# An antibody Fv against a Lichtheimia glutaredoxin-like protein

The target was a glutaredoxin-like protein from Lichtheimia, or possibly one domain of it.

Target sequence: MASRAITLTLFSSSTCSLCTTAKDAILKVQKHYPFQLSVVDIHKPECPKEFADKYIFDIPVVHLNDQFLTQHRVKEDKLLDALKKYAATGVVNKIPS

Starting Fv, numbered sequentially along each chain: VH: QVQLVQSGAEVKKPGSSVKVSCKASGGTFNSFATSWVRQAPGQGLEWMGWIDSLSGRANYAQKFQGRVIITADESSNTAYMELNSLKSEDTAVYYCAKIYMIYYYFDDEEHTKFNEIWGQGTMVTVSS VL: DIVLTQTPLSLPVSLGDQASISCRSSQSLEDDEGFTRLHWYLQKPGQSPKLLIYKVSNRASGVPDRFSGSGSGTDFTLKISRVEAEDLGVYFCSQMRGFKGATFGAGTKLELK

Predicted complex (target, then binder):
Amino acid sequence: MASRAITLTLFSSSTCSLCTTAKDAILKVQKHYPFQLSVVDIHKPECPKEFADKYIFDIPVVHLNDQFLTQHRVKEDKLLDALKKYAATGVVNKIPS
Amino acid sequence: QVQLVQSGAEVKKPGSSVKVSCKASGGTFNSFATSWVRQAPGQGLEWMGWIDSLSGRANYAQKFQGRVIITADESSNTAYMELNSLKSEDTAVYYCAKIYMIYYYFDDEEHTKFNEIWGQGTMVTVSS
Amino acid sequence: DIVLTQTPLSLPVSLGDQASISCRSSQSLEDDEGFTRLHWYLQKPGQSPKLLIYKVSNRASGVPDRFSGSGSGTDFTLKISRVEAEDLGVYFCSQMRGFKGATFGAGTKLELK
Repeated sequence: MASRAITLTLFSSSTCSLCTTAKDAILKVQKHYPFQLSVVDIHKPECPKEFADKYIFDIPVVHLNDQFLTQHRVKEDKLLDALKKYAATGVVNKIPS
Repeated sequence: QVQLVQSGAEVKKPGSSVKVSCKASGGTFNSFATSWVRQAPGQGLEWMGWIDSLSGRANYAQKFQGRVIITADESSNTAYMELNSLKSEDTAVYYCAKIYMIYYYFDDEEHTKFNEIWGQGTMVTVSS
Repeated sequence: DIVLTQTPLSLPVSLGDQASISCRSSQSLEDDEGFTRLHWYLQKPGQSPKLLIYKVSNRASGVPDRFSGSGSGTDFTLKISRVEAEDLGVYFCSQMRGFKGATFGAGTKLELK
């Protein structure tokens, strides 16, 4: 039995206050639930062009293991629930924003 | 209140160039993208291109590729659209627009709405 | 290339009427994640366009609740429950592909009978 590795990717911008709020919520959940967090600035060349182009007007956007999970507001209880469901089933359940 | 103020009307001869400015004023807003759209007299809207002022990346509609240059000066909150090799068909009102998020409180929670603000338009007339 | 077809091109109304404007896309506007970036604008005479509805059904800031948007896939509708004088003008639908740009419908002129 292998545990499912979880990486959350936050597509963001340094000038986006809602992105800062989303990051803070993710970090609070991380204190109580293990996963890797990757923060990606959509304005920088490190961001894949596909996602920079796609999300430029929609940040913050959160992916769970390269699949869309949620956007804009991140509610800690909803995020934790989605992580637990993913760990149990391997299926990403999108969170309504 | 956030406003986009564009440069004044211009009359140009065929083959010349025009450079229209678009200055954001009236506050700080979290928008980095400026779009350019034109409207020929009595016609609909036609997207020309846009720029991300933070990265310097621009993208242009295929119709204008090679004739349009969109730039931004972040220090002055001003974007520019330059259209070269003008033809009479380029007679139009040229608009800039910016997308931004509005934050407001409802029921003790912070909420966001998508919004878009447009400049007043710049009439460019191309005639011989 | 995505083509947006609006009907009708002209919509004569009396104040207080319900109005309905259609926008049809040449291909589905729904992306792989289930989002549809179809927007509606109003351009009043002598003014620049103003965003009215974004992402099919969301009213932009300051837009009265008599405006509603609906639809999915290729077929979209803007409705005005009771037309007021300030609602007269040209309505455009548009689709946005993020950084890759936008296209617009030809417009629907809402005018008094």

All structures and effects on binding were computed, not measured.

## The loops around target F57 and H43

In this binder, heavy-chain I99->V and F114->M with light-chain R37->Y were predicted not to alter binding. Heavy-chain V99 still packed on target F57, which M114, like the phenylalanine before it, only grazed. Light-chain Y37 gave up the arginine's salt bridge to target D58, so that bridge appeared dispensable in this combination. The starting design remained the template for the next candidate.

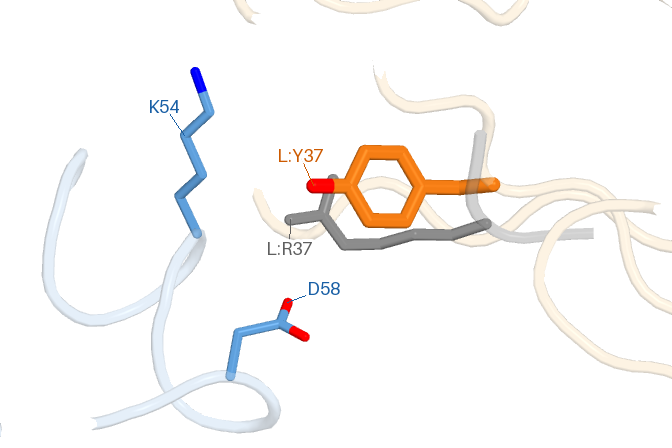
Light-chain R37->Y near target K54 and D58, with the old side chain in gray, the new one in orange and target residues in blue. Throughout, dashed lines are the polar contacts of just the one model drawn; a bond that most other predictions lack is treated as absent in the text.

The predicted effect of heavy-chain D52->F was weaker binding. This CDR-H2 aspartate had hydrogen-bonded to target H43 and packed on I56, but the mutant could not be placed with confidence. A phenyl ring cannot replace that hydrogen bond and may have been too bulky.

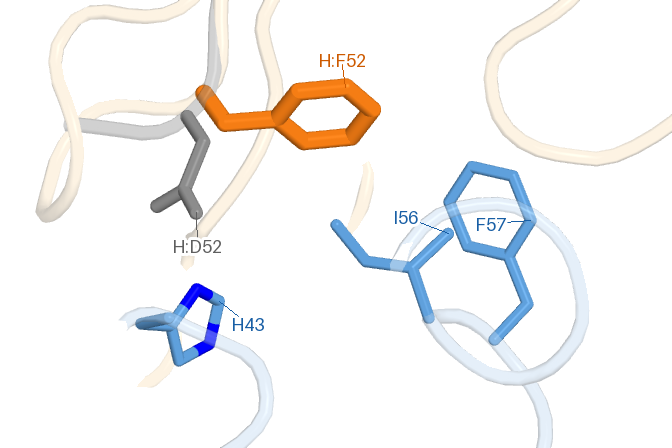
Heavy-chain D52->F near target H43, I56 and F57.

When heavy-chain L54->V was introduced, the prediction was steady binding. The shorter side chain kept target H43 but lost T15, and light-chain F99 lost its backbone hydrogen bond to target D53. Neither loss appeared to matter much, and the template stayed.

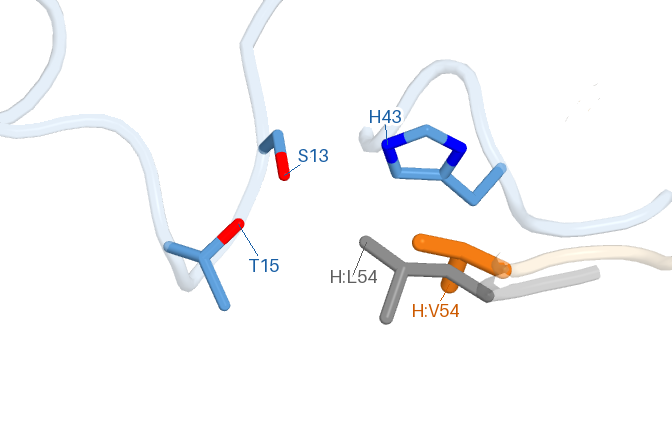
Heavy-chain L54->V near target S13, T15 and H43.

## CDR-H3 and the surrounding loops

For heavy-chain T112->K, the computed effect on binding was favorable. Threonine had only packed on target L18. Lysine kept that contact and added a hydrogen bond to the backbone of target I59, while heavy-chain M101 gained F57 and E109 gained a salt bridge to R73 on the target. Lysine probably suited the site by offering a greasy stem with a hydrogen-bond donor at its end. This candidate became the template.

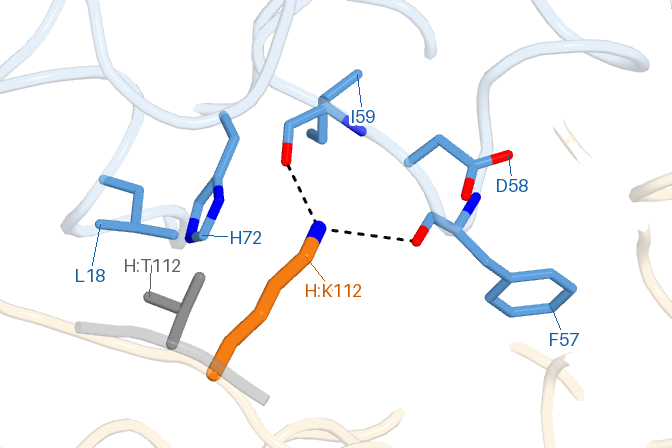
Heavy-chain T112->K near target L18, F57, D58, I59 and H72.

Against the template, heavy-chain F32->L and L54->I with light-chain D32->S were predicted to give a better binder. Heavy-chain residue 32, in CDR-H1, moved from target H43 and I56 onto F57, while I54 stayed on H43. Light-chain S32 retained a backbone hydrogen bond to target K94. Closer packing around target F57 may have helped, although no mutation could be credited alone. All three were carried forward.

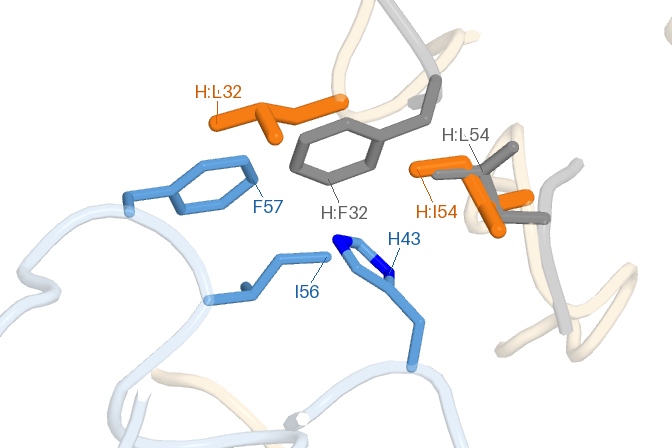
Heavy-chain F32->L and L54->I near target H43, I56 and F57.

In this binder, heavy-chain Y103->S and F114->P with light-chain M96->R reduced predicted binding. Serine lacked the tyrosine's broad contact with target C16, S17 and L18. The other two mutations each removed hydrophobic packing on target F57, and the pose shifted. Uncovering both patches plausibly explained the decline.

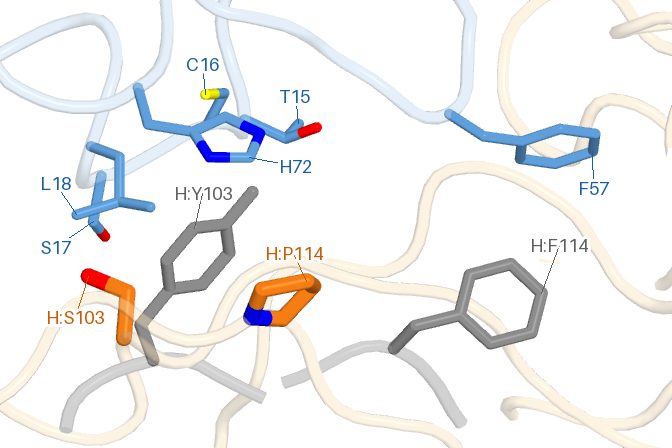
Heavy-chain Y103->S and F114->P near target C16, S17, L18 and F57.

The expected effect of heavy-chain D52->A and F114->G with light-chain R37->Y was much weaker binding. The original residues had engaged target H43 and I56, F57, and K54 and D58, respectively. The model found no reliable placement for this candidate. Since light-chain R37->Y had been tolerated in an earlier combination, suspicion fell more on the heavy-chain truncations, without proof.

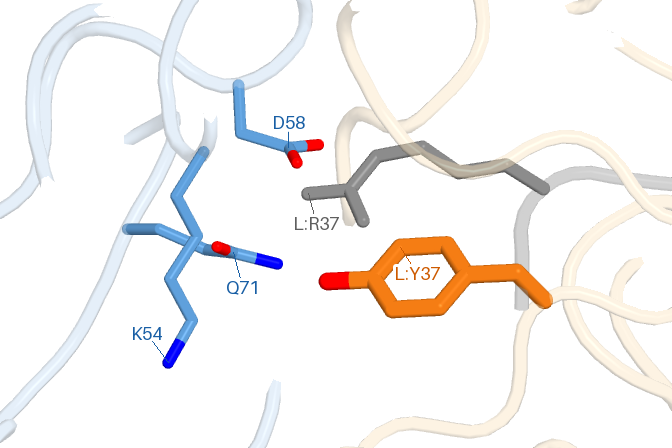
Light-chain R37->Y near target K54, D58 and Q71.

## The charged contacts and the target S17–L18 patch

When heavy-chain I54->N and R57->Y were introduced with light-chain E33->D, the prediction was far looser binding. Heavy-chain N54 hydrogen-bonded to target H43, while Y57 traded a salt bridge with target D53 for a hydrogen bond to K49. Light-chain D33, shorter than glutamate, lost target K54 and Y55, although light-chain D31 took over the bridge to K54. CDR-H3 also lost contacts with target C16, S17 and T21. The new polar bonds apparently did not compensate.

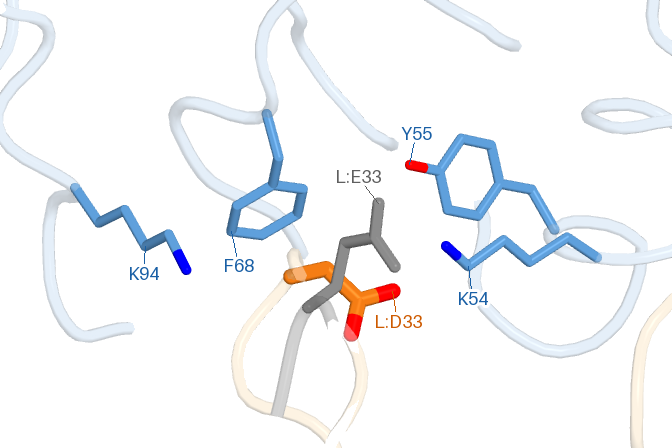
Light-chain E33->D near target K54, Y55, F68 and K94.

For heavy-chain Y103->H and H111->F with light-chain M96->T, the computed effect was strongly unfavorable. In a shifted pose, heavy-chain H103 left target C16, S17 and L18 for I56, F57 and D58. Heavy-chain F111 lost the histidine's hydrogen bond to target R73, and light-chain T96 no longer reached target F57. The rearrangement suggested that the original residues had together helped to seat the antibody.

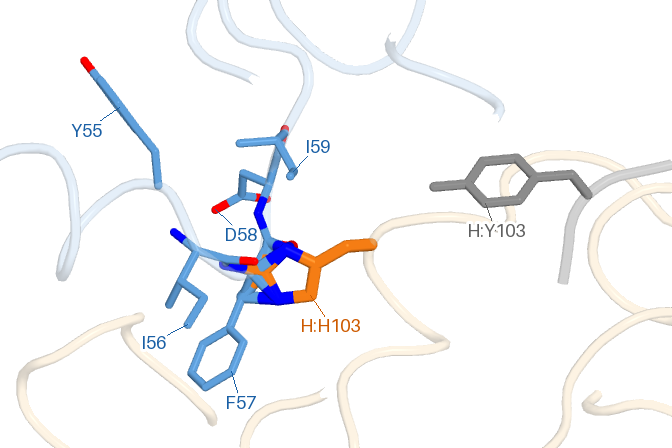
Heavy-chain Y103->H near target I56, F57 and D58, with the old binder laid onto the new pose.

Against the template, heavy-chain E110->S was predicted to leave a much poorer binder. This CDR-H3 glutamate had packed on target S17 and L18, hydrogen-bonded to S17 and T21, and made a backbone hydrogen bond to R73. Serine merely brushed target R73, and neighboring heavy-chain E109 lost its salt bridge to that arginine. The position seemed to need a longer side chain, though this mutation could not separate size from charge.

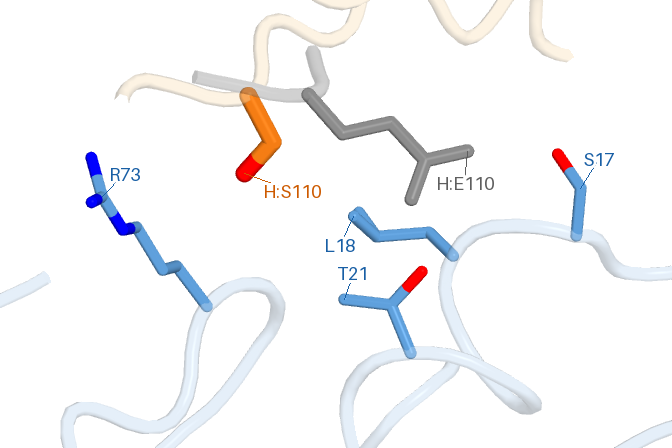
Heavy-chain E110->S near target S17, L18, T21 and R73.

In this binder, heavy-chain Y103->M and E110->V with light-chain R37->N sharply reduced predicted binding. Both heavy-chain replacements kept target L18 but lost S17, although V110 preserved the backbone bond to target R73. Light-chain N37 lost target K54 and D58. Hydrophobicity alone was apparently insufficient without the shape to cover the S17–L18 patch, but the light-chain mutation may have contributed too.

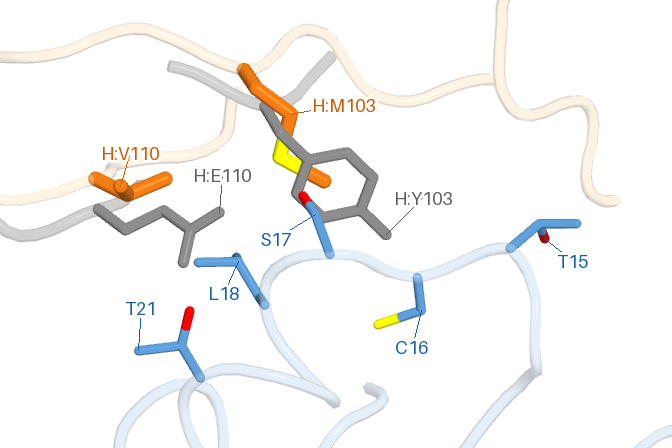
Heavy-chain E110->V and Y103->M near target C16, S17, L18 and T21.

## The contacts around target D58 and R73

The modelled effect of heavy-chain S55->L with light-chain F35->K and K55->Y was much weaker binding. Heavy-chain L55 kept target H43 and added P45. Light-chain F35 had lain against target Y55, D58, F68 and Q71, a partly aromatic surface that lysine hardly met. Light-chain Y55 reduced a salt bridge with target D58 to a hydrogen bond. The light-chain losses probably outweighed the extra packing.

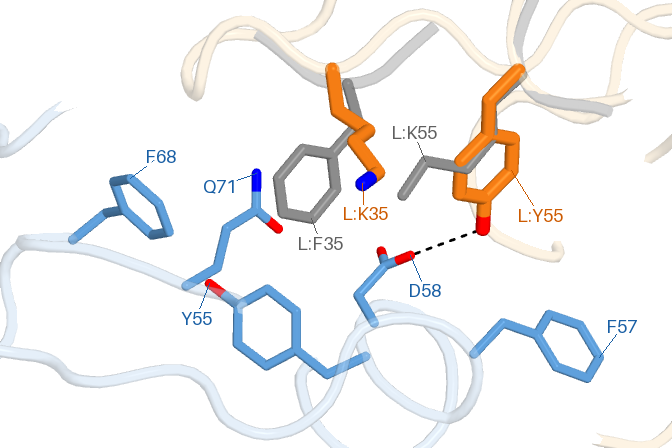
Light-chain F35->K and K55->Y near target Y55, D58, F68 and Q71.

When heavy-chain R57->E and K112->F were introduced with light-chain G98->Y, the prediction was far looser binding. Heavy-chain E57 switched its salt bridge from target D53 to K49, and light-chain Y98 found no lasting contact where glycine had skimmed D53. Heavy-chain F112 still packed on target L18 and H72 but could not hydrogen-bond to the backbone of D58 and I59. That fitted the earlier benefit of lysine, without isolating it as the cause.

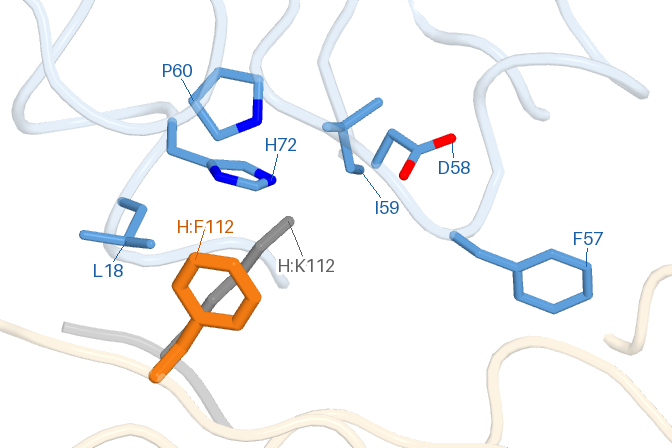
Heavy-chain K112->F near target L18, D58, I59 and H72.

For heavy-chain L32->I and H111->F with light-chain F35->M, the computed effect was essentially null. Heavy-chain I32 added target I56 to F57, and F111 packed on target R73 instead of hydrogen-bonding to it. Light-chain M35 covered the same target residues as phenylalanine, suggesting that nonpolar bulk mattered more there than aromaticity. The template was unchanged.

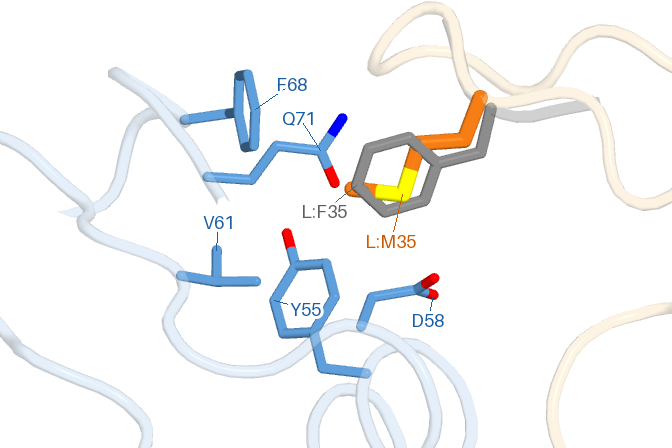
Light-chain F35->M near target Y55, D58, F68 and Q71.

Against the template, heavy-chain L32->V, E110->L and H111->T were predicted to give a better binder. Heavy-chain V32 packed on target I56 as well as F57, while T111 lost the hydrogen bond to target R73. Heavy-chain L110 gave up the glutamate's side-chain hydrogen bonds but kept the packing on target S17 and L18 and the backbone bond to R73. Taken with the serine and valine candidates, this suggested that reach mattered more than charge at position 110. The three mutations entered the template together, their separate shares unknown.

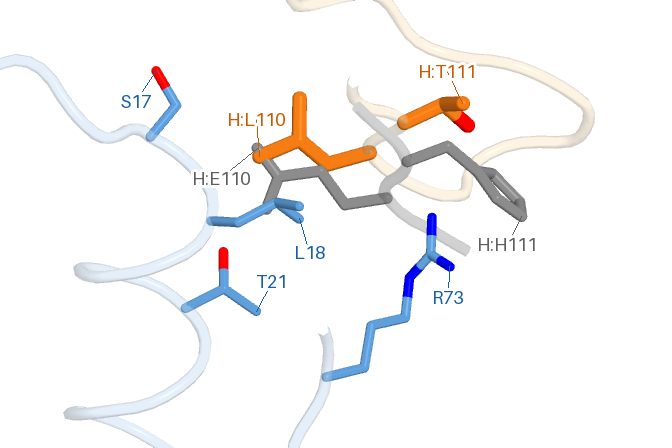
Heavy-chain E110->L and H111->T near target S17, L18, T21 and R73.

In this binder, heavy-chain N59->D and E109->P with light-chain E33->G greatly reduced predicted binding. Heavy-chain N59 had hydrogen-bonded to target K49 and D53, and E109 had formed salt bridges with target R73 and K75. Light-chain E33 had paired with target K54. The mutant's position was too uncertain to assign new contacts, but removing these acids and placing another beside target D53 plausibly spoiled the charge match.

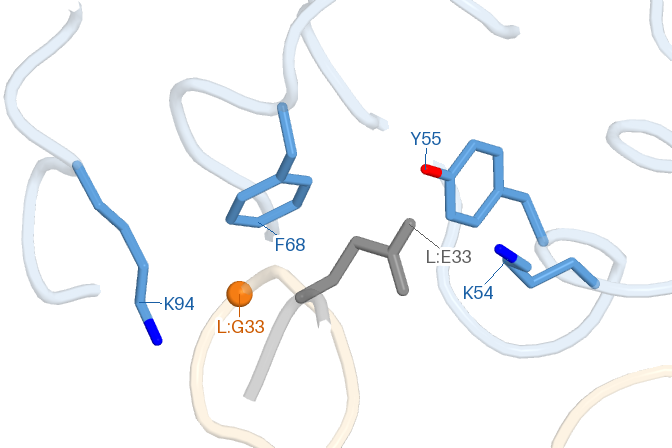
Light-chain E33->G near target K54, Y55, F68 and K94, with the variant laid onto the earlier design's pose.

## The interface as a whole

The best design carried heavy-chain F32->V, L54->I, E110->L, H111->T and T112->K, plus light-chain D32->S. It was predicted to bind far better than the start, with moderate confidence in the modelled interface.

Final sequence: VH: QVQLVQSGAEVKKPGSSVKVSCKASGGTFNSVATSWVRQAPGQGLEWMGWIDSISGRANYAQKFQGRVIITADESSNTAYMELNSLKSEDTAVYYCAKIYMIYYYFDDELTKKFNEIWGQGTMVTVSS VL: DIVLTQTPLSLPVSLGDQASISCRSSQSLEDSEGFTRLHWYLQKPGQSPKLLIYKVSNRASGVPDRFSGSGSGTDFTLKISRVEAEDLGVYFCSQMRGFKGATFGAGTKLELK

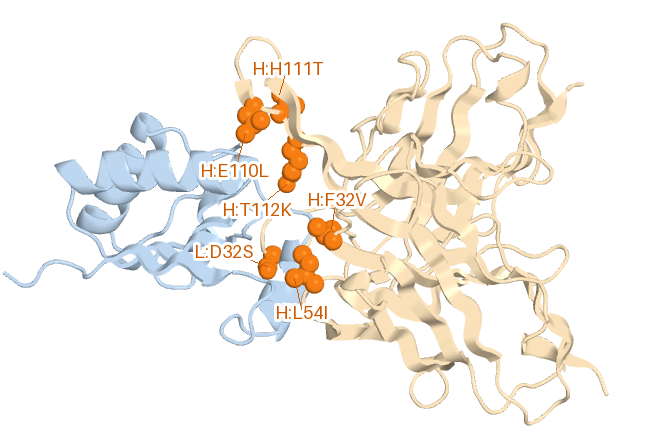
The final complex, with the target in pale blue, the binder in pale orange and side chains that differ from the start as orange spheres.

The predictions favored a hydrophobic cluster around target I56 and F57, including an aliphatic residue at heavy-chain 32 along with I99, M101 and F114. Over target S17 and L18, they favored heavy-chain Y103 and a side chain with the reach of leucine or glutamate at 110. Light-chain 35 suited a large nonpolar residue facing target Y55 and F68.

Among polar contacts, single mutations best supported heavy-chain K112, reaching the target I59 backbone, and heavy-chain D52, facing target H43. Combined mutations gave more limited support to acids at heavy-chain 109 and light-chain 33, opposite target R73, K75 and K54. Heavy-chain 54 and 111 appeared more forgiving. The predictions argued against bulk at heavy-chain 52, a small residue at heavy-chain 110, and combinations that uncovered the hydrophobic patches or stripped away several charge pairs at once.